# Side-chain swaps in a minibinder against a Frigoribacterium universal stress protein

The target is a nucleotide-binding universal stress UspA family protein from Frigoribacterium sp. CG_9.8: MTMNDSSLMPVPIGSIVVGHDGSRDSTHALEVAFVFANKLGVDIVVARSWSIDTAPHGALYSQGYVSSFEEVNEKVRALLAAETAVIASQNPTVTLHLRAALAHPAQLLTELSASAVMLVVGPRGLGGFAGLLIGSVSSQCVQLATCPVLVVPTR

The starting design is a 66-residue minibinder: QLPPIYFLFMGPVPSEYEPIILDVMKDLFKKELDAFVAENKNTDDPEILREIERMREIYRVEYEKN

This is the structural model for those sequences.
């Protein structure tokens, strides 16, 4: 796995972008994205946003050291790598790129959609409320993305 | 509960990819429809029968264009 997963690395043009926030729905959306990626012959970019309130414990401050946002971003990307390792190993012919960013989730995904062949999201995320059919992040992606958007149902 | 329906919102995409995306969507939807029908093959529940009819209509309208 390479450093092409940082916010400084370009997103491969024509990739499938998948929103992943660690929820079961987002993991299922990634599984479906692999079906499309195999058929299209394209890469997958898995995108996860973070905020100051959601940074991993110790990521901002440890033993008197204050981490840069780039250092926190890499720790979030490493968490994403751990969460996606099994499905990545099950699909060795598809290149997976991991992107973490300090951003609002819908803004990040919509920005990445400009270079994507397709955006794949779950119906809700960790911040979504039970009882809503499609959460606010996914709804904003449908409204604002500049590529096809697939909303994958809960399973 | 609602049946597990994928929602695809088409946006701009290179023309060579569009038919592949639609073919995969057709296969995914058909698989979900067939599984739901099989799970409920002996049902008399009118709500389930209506949902099966709705899924069949979506499939016909959106994915059986010929």
């Amino acid at each position: 796995m390479t450093m092409n997963d940082s916010s400084l690395m370009p997103v491969p043009i024509g990739s499938i972008v998948v929103g992943h926030d660690g929820s079961r729905d987002s993991t299922h959306a990634l599984e479906v994205a692999f079906v499309f990626a195999n058929k299209l012959g394209v890469d997958i970019v898995v995108a996860r946003s973070w905020s100051i309130d959601t940074a991993p414990h110790g990521a901002l401050y440890s033993q008197g050291y204050v981490s840069s946002f780039e250092e926190v971003n890499e720790k979030v990307r490493a968490l994403l790598a751990a969460e996606t390792a099994v499905i990545a190993s099950q699909n060795p012919t598809v290149t997976l790129h991991l992107r973490a960013a300090l951003a609002h989730p819908a803004q990040l995904l919509t920005e990445l959609s400009a270079s994507a062949v397709m955006l794949v999201v779950g119906p809700r995320g960790l911040g979504g409320f039970a009882g809503l059919l499609i959460g606010s992040v996914s709804s904003q992606c449908v409204q604002l993305a500049t590529c096809p958007v697939l909303v994958v149902p809960t399973r | 509960q609602l049946p597990p329906i994928y929602f695809l919102f088409m946006g701009p995409v290179p023309s060579e990819y569009e038919p592949i995306i639609l073919d995969v969507m057709k296969d995914l939807f058909k698989k979900e429809l067939d599984a739901f029908v099989a799970e409920n093959k002996n049902t008399d529940d009118p709500e389930i029968l209506r949902e099966i009819e709705r899924m069949r209509e979506i499939y016909r309208v959106e994915y059986e264009k010929n």

The site combines a target strand, Val149 to Val151, with a neighbouring hydrophobic surface that includes Phe36 and Leu40. Binder residues 7 to 9 pair with that strand through backbone hydrogen bonds, while the binder's first helix lays Tyr17, Ile20, Ile21, Val24, Met25 and Leu28 on the hydrophobic surface.

All structures and binding outcomes here come from computation, with none measured experimentally. Each design is made from and compared with the incumbent, the best design so far. Below, residues belong to the binder unless assigned to the target.

## Pro4 to Gln, Leu8 to Trp and Val24 to Trp

These swaps are predicted to impair binding severely. In the starting design, Pro4 rests on target Pro153, Leu8 on target Leu150, and Val24 on target Phe36 and Lys39. The variant cannot be placed reliably. The tryptophans may be too bulky, though no single swap can be blamed.

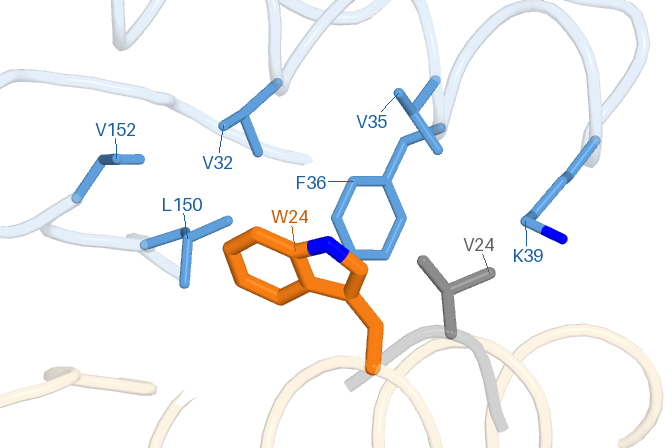
Val24 to Trp, with the old side chain gray, the new one orange, and target residues including Phe36 and Lys39 blue. The close-ups each come from a single predicted structure, whose polar contacts are dashed; the text follows the consensus of the predictions, so the two can differ.

## Leu2 to Ile, Phe9 to Ile and Pro12 to Phe

This design is expected to reduce affinity. Ile9 keeps the backbone hydrogen bond to target Val149 and the contact with target Val142, but loses Phe9's reach to target Val151. Phe12 gives up proline's faint contact with target Thr146 to Pro148, and position 2 is unengaged either way. Ile21 gains target Phe36, apparently too little to compensate.

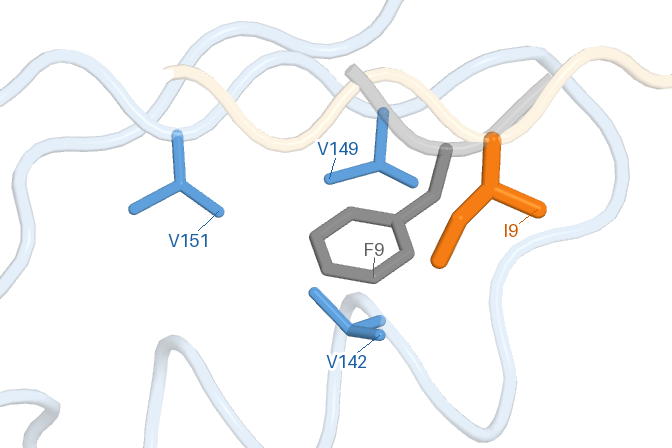
Phe9 to Ile beside target Val142, Val149 and Val151.

## Phe9 to Met

Methionine here is predicted to be harmful. The binder shifts, and residue 9 leaves target Val142 and Val151 for target Met118, Pro148 and Leu150, losing its backbone hydrogen bond. Phe7 takes over target Val32 and Val152 from Tyr6. The flexible side chain may let the strand slip out of alignment.

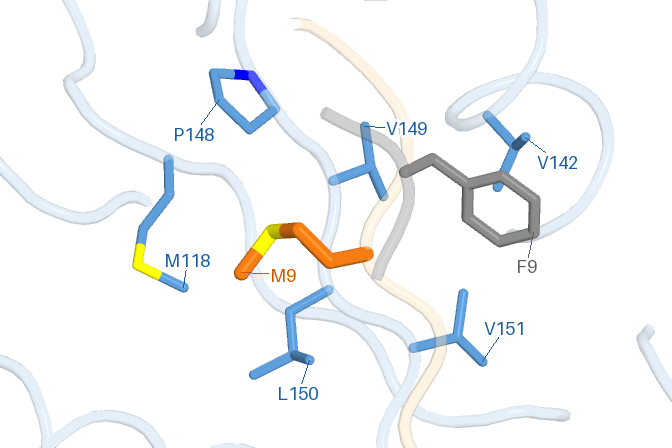
Phe9 to Met among target Met118, Val142 and Pro148 to Val151.

## Val24 to Ile

This swap is predicted to impair binding. Isoleucine meets target Phe36 and Lys39 just as valine does, but Ile20 loses its contact with that lysine. Even a little extra bulk at position 24 may disturb the fit of the helix.

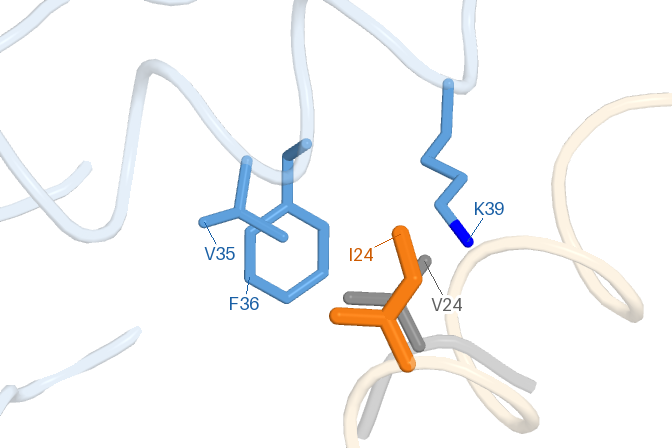
Val24 to Ile beside target Val35, Phe36 and Lys39.

## Glu32 to Phe

Phenylalanine at 32 is expected to reduce affinity sharply. Glu32 forms a salt bridge with target Arg155, whereas the variant has no dependable binding mode. The lost charge, the added ring or both could be responsible.

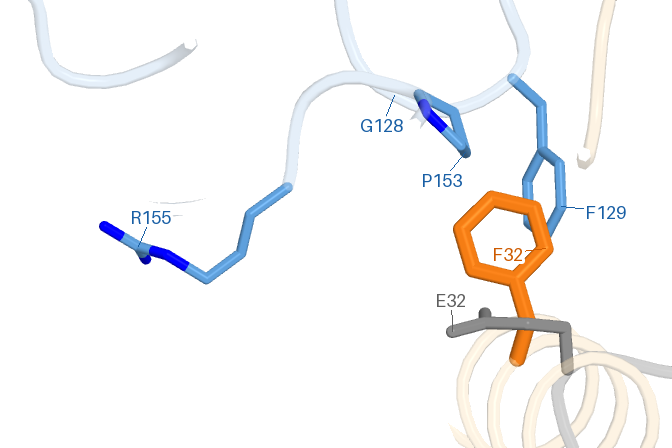
Glu32 to Phe near target Phe129, Pro153 and Arg155.

## Pro4 to Lys, Leu8 to Glu and Ile20 to Pro

The combination is predicted to be very harmful. In a shifted pose, Glu8 makes a backbone hydrogen bond with target Val151, but the packing of Leu8 on target Leu150 is gone, and Tyr6 loses most of its partners. Lys4 only grazes target Pro153 and Thr154. Pro20 retains target Lys39 and Leu40, although proline tends to distort helices. A charge on the hydrophobic strand face plausibly adds to the damage.

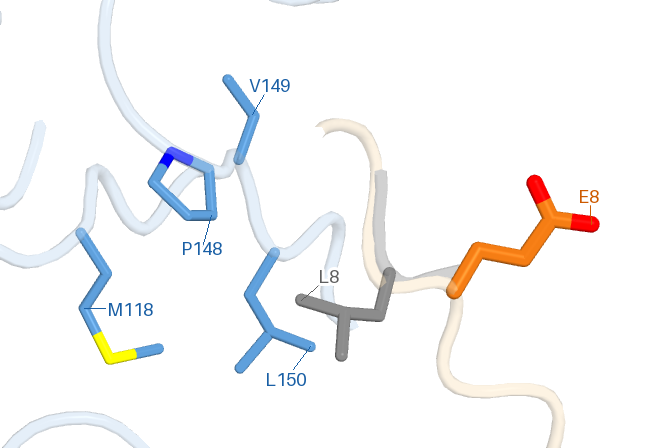
Leu8 to Glu beside target Met118, Pro148 and Leu150.

## Pro12 to Lys, Tyr17 to Arg and Val24 to Lys

Together these swaps are predicted to impair binding greatly, so the starting design remains the incumbent. Pro12 is peripheral, but Tyr17 covers target Leu40, Val42 and Val117, and Val24 lies against target Phe36 and Lys39. No credible complex emerges, perhaps because positive charges suit neither the nonpolar patch nor its lysine.

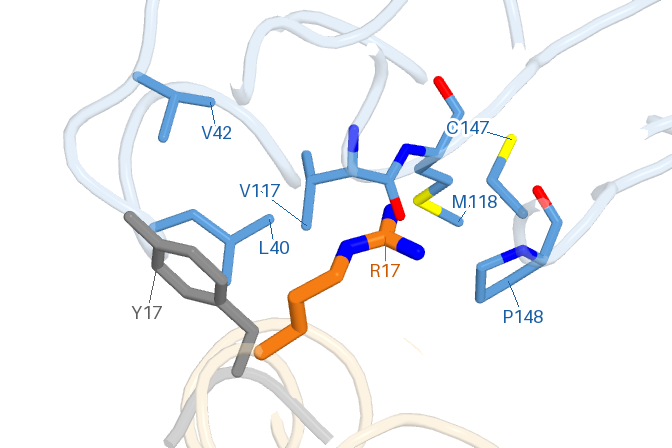
Tyr17 to Arg, overlaid on the earlier design's pose, near target Leu40, Val42 and Val117.

## Phe7 to Lys, Phe9 to Val and Gly11 to Arg

This design is predicted to improve binding and becomes the incumbent. Where Gly11 only brushes the target, Arg11 hydrogen-bonds to the backbone of target Val142 and Ala145 and lies along target Thr146, Cys147 and Pro148. Lys7 and Val9 preserve the strand pairing with target Val151 and Val149, although Phe9's packing is lost. Arginine suits the free carbonyls at a helix end and may outweigh that loss, but its effect is not isolated from the other swaps.

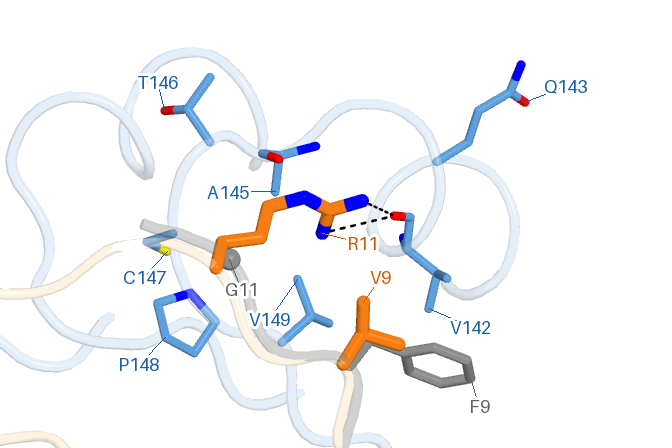
Gly11 to Arg and Phe9 to Val beside target Val142 and Ala145 to Val149.

## Leu8 to Arg

Arginine at 8 is expected to reduce affinity drastically. Leu8 sits against target Leu150, and after the swap the binder has no trustworthy placement. This suggests that the position needs a well-fitting nonpolar side chain.

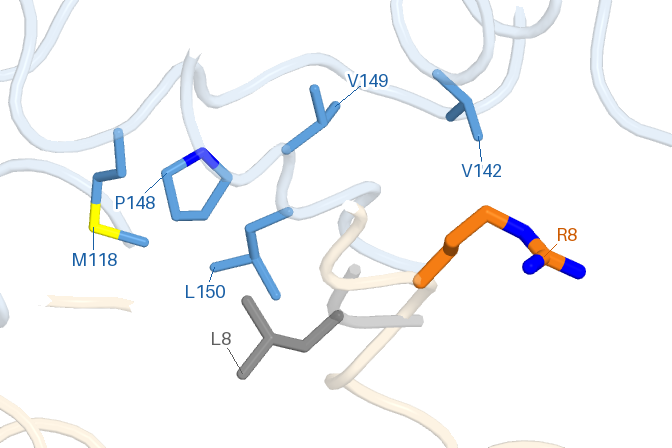
Leu8 to Arg near target Met118, Pro148 and Leu150.

## Glu32 to Ala

Alanine at 32 is expected to enhance affinity, and the swap is carried forward. Glu32 no longer holds its salt bridge in the incumbent, and Ala32 also makes no lasting target contact, so contacts do not explain the gain. A small, helix-favoring residue may support the fold in a way that phenylalanine does not.

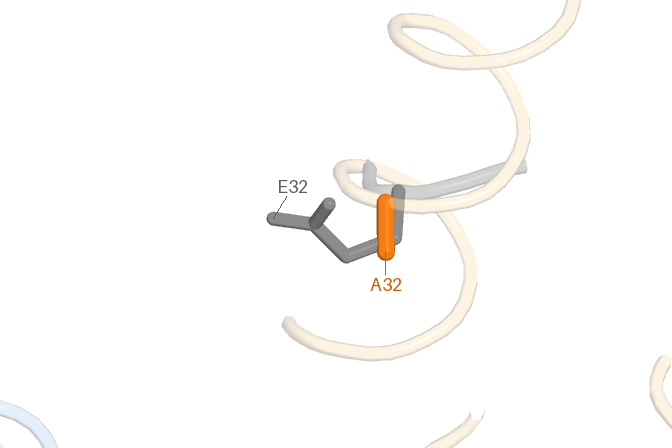
Glu32 to Ala, with no target residue near enough to draw.

## Ile5 to Tyr, Leu8 to Ile and Val9 to Thr

These swaps are predicted to be harmful. Ile8 adds target Pro148 to its contacts, Thr9 adds target Val142 and a side-chain hydrogen bond to the backbone of target Val149, and position 5 stays marginal. However, Met10 loses target Pro148 and Arg11 stops packing against target Ala145. The new contacts may come at the expense of the following loop.

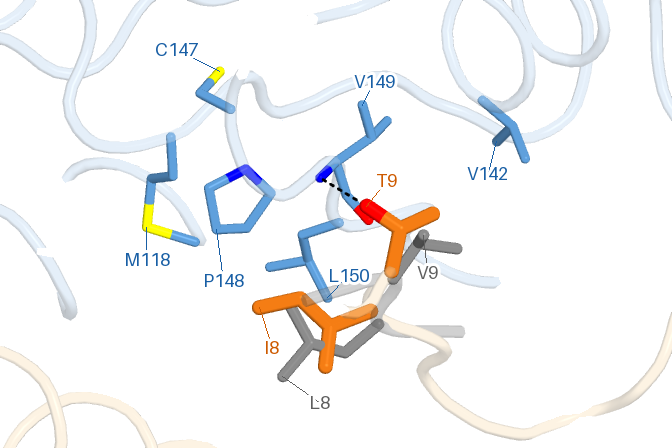
Val9 to Thr and Leu8 to Ile beside target Val142 and Pro148 to Leu150.

## Asp27 to Lys

The charge reversal is predicted to be harmless but brings no gain, and the incumbent stands. Neither side chain engages the target steadily. Arg11 again loses its packing against target Ala145, suggesting that this contact alone matters little.

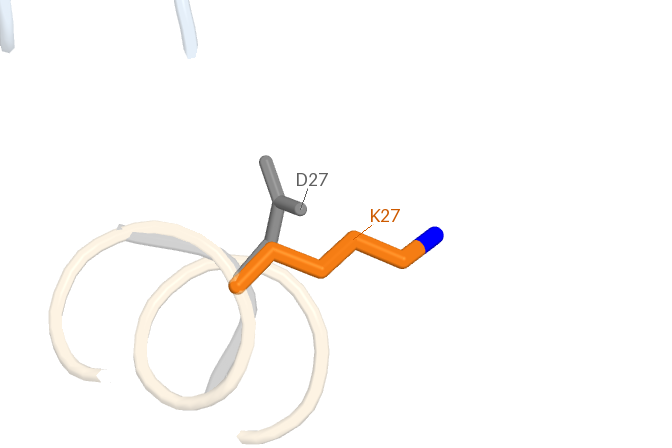
Asp27 to Lys, with no target residue within drawing range.

## Leu2 to Ile, Arg11 to Lys and Leu28 to Asn

This design is predicted to impair binding heavily. Lys11 keeps arginine's hydrogen-bond partners but no longer lies against target Ala145 and Thr146. Asn28 loses target Phe36, and Ile2 lacks the contact with target Leu133 that Leu2 makes in the incumbent. The binder moves, and Tyr6 parts from target Val152 and Pro153. The losses are too dispersed to single out a cause.

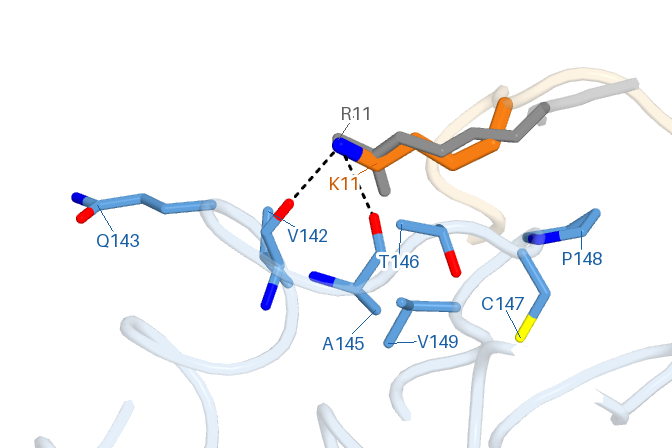
Arg11 to Lys beside target Val142 and Ala145 to Pro148.

## Leu8 to Val, Arg11 to Tyr and Met25 to Leu

A steep reduction in affinity is expected from these swaps, and the variant's position is uncertain. In the incumbent, Leu8 and Met25 both touch target Leu150, with Met25 also reaching target Phe36. Shorter replacements may leave a gap there, and tyrosine is unlikely to reproduce the hydrogen bonding of Arg11.

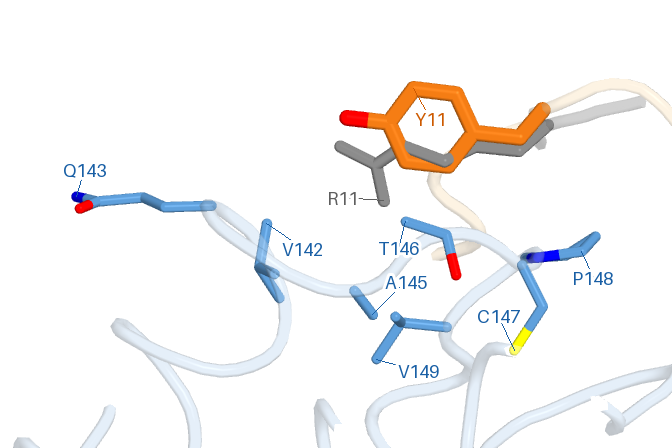
Arg11 to Tyr near target Val142 and Ala145 to Pro148.

## Tyr6 to Ile, Leu8 to Phe and Ile21 to Met

This set is predicted to be highly harmful. Tyr6 spans target Val32, Leu150, Val152 and Pro153, Leu8 shares target Leu150, and Ile21 meets target Leu40. The replacements are all nonpolar yet yield no convincing complex, which suggests that shape matters as well as hydrophobicity.

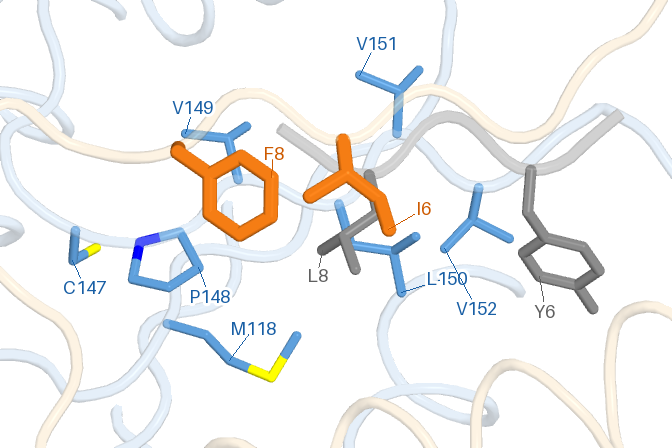
Tyr6 to Ile and Leu8 to Phe, overlaid on the earlier design's pose, near target Met118, Leu150 and Val152.

## Pro4 to Ala

Alanine at 4 is predicted to impair binding. It settles against target Pro153, which Pro4 only skims in the incumbent, so the contacts do not account for the decline. Proline's rigidity may help organize the loop leading into the strand.

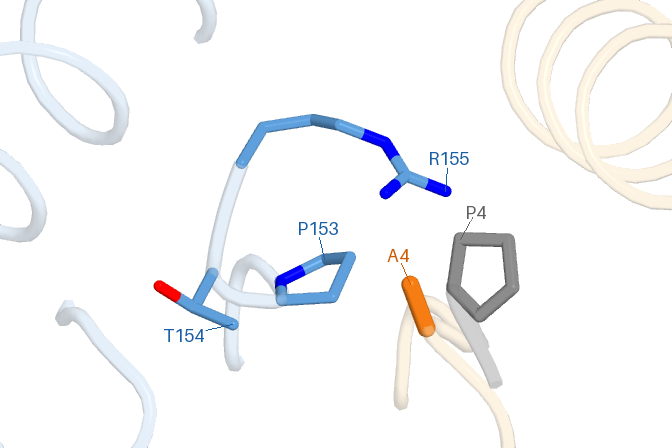
Pro4 to Ala beside target Pro153, Thr154 and Arg155.

## The final design and what the target wants

The best design carries Phe7 to Lys, Phe9 to Val, Gly11 to Arg and Glu32 to Ala, and is predicted to bind far better than the start: QLPPIYKLVMRPVPSEYEPIILDVMKDLFKKALDAFVAENKNTDDPEILREIERMREIYRVEYEKN

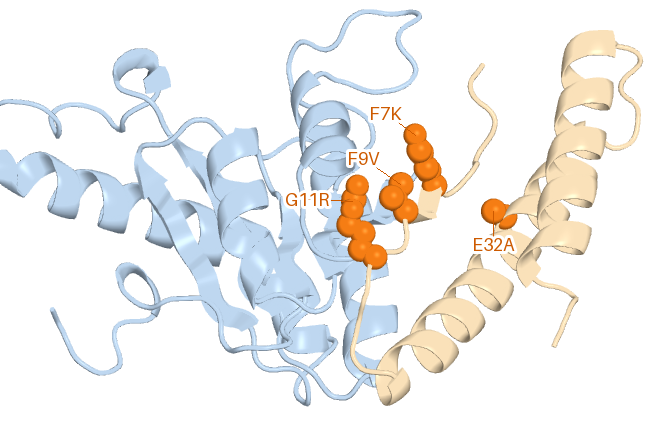
The final complex, with the target pale blue, the binder pale orange and side chains that differ from the start as orange spheres.

The predictions favor a binder strand that pairs with target Val151 and Val149 through the backbone of positions 7 and 9. Lys7 and Val9 serve there in combination with Arg11, whose long side chain donates hydrogen bonds to the backbone of target Val142 and Ala145. They also favor close nonpolar packing: aromatic Tyr6 and aliphatic Leu8 around target Leu150, Met10 and Val13 on target Pro148, and a helix face of Tyr17, Ile20, Ile21, Val24, Met25 and Leu28 over target Phe36 and Leu40. Away from this core, proline is preferred at 4 and alanine at 32.

Single swaps argue against arginine at 8, methionine at 9, extra bulk at 24 and phenylalanine at 32. Combined swaps suggest, less firmly, avoiding any replacement of Leu8 and keeping charged or strongly polar residues off the helix's binding face.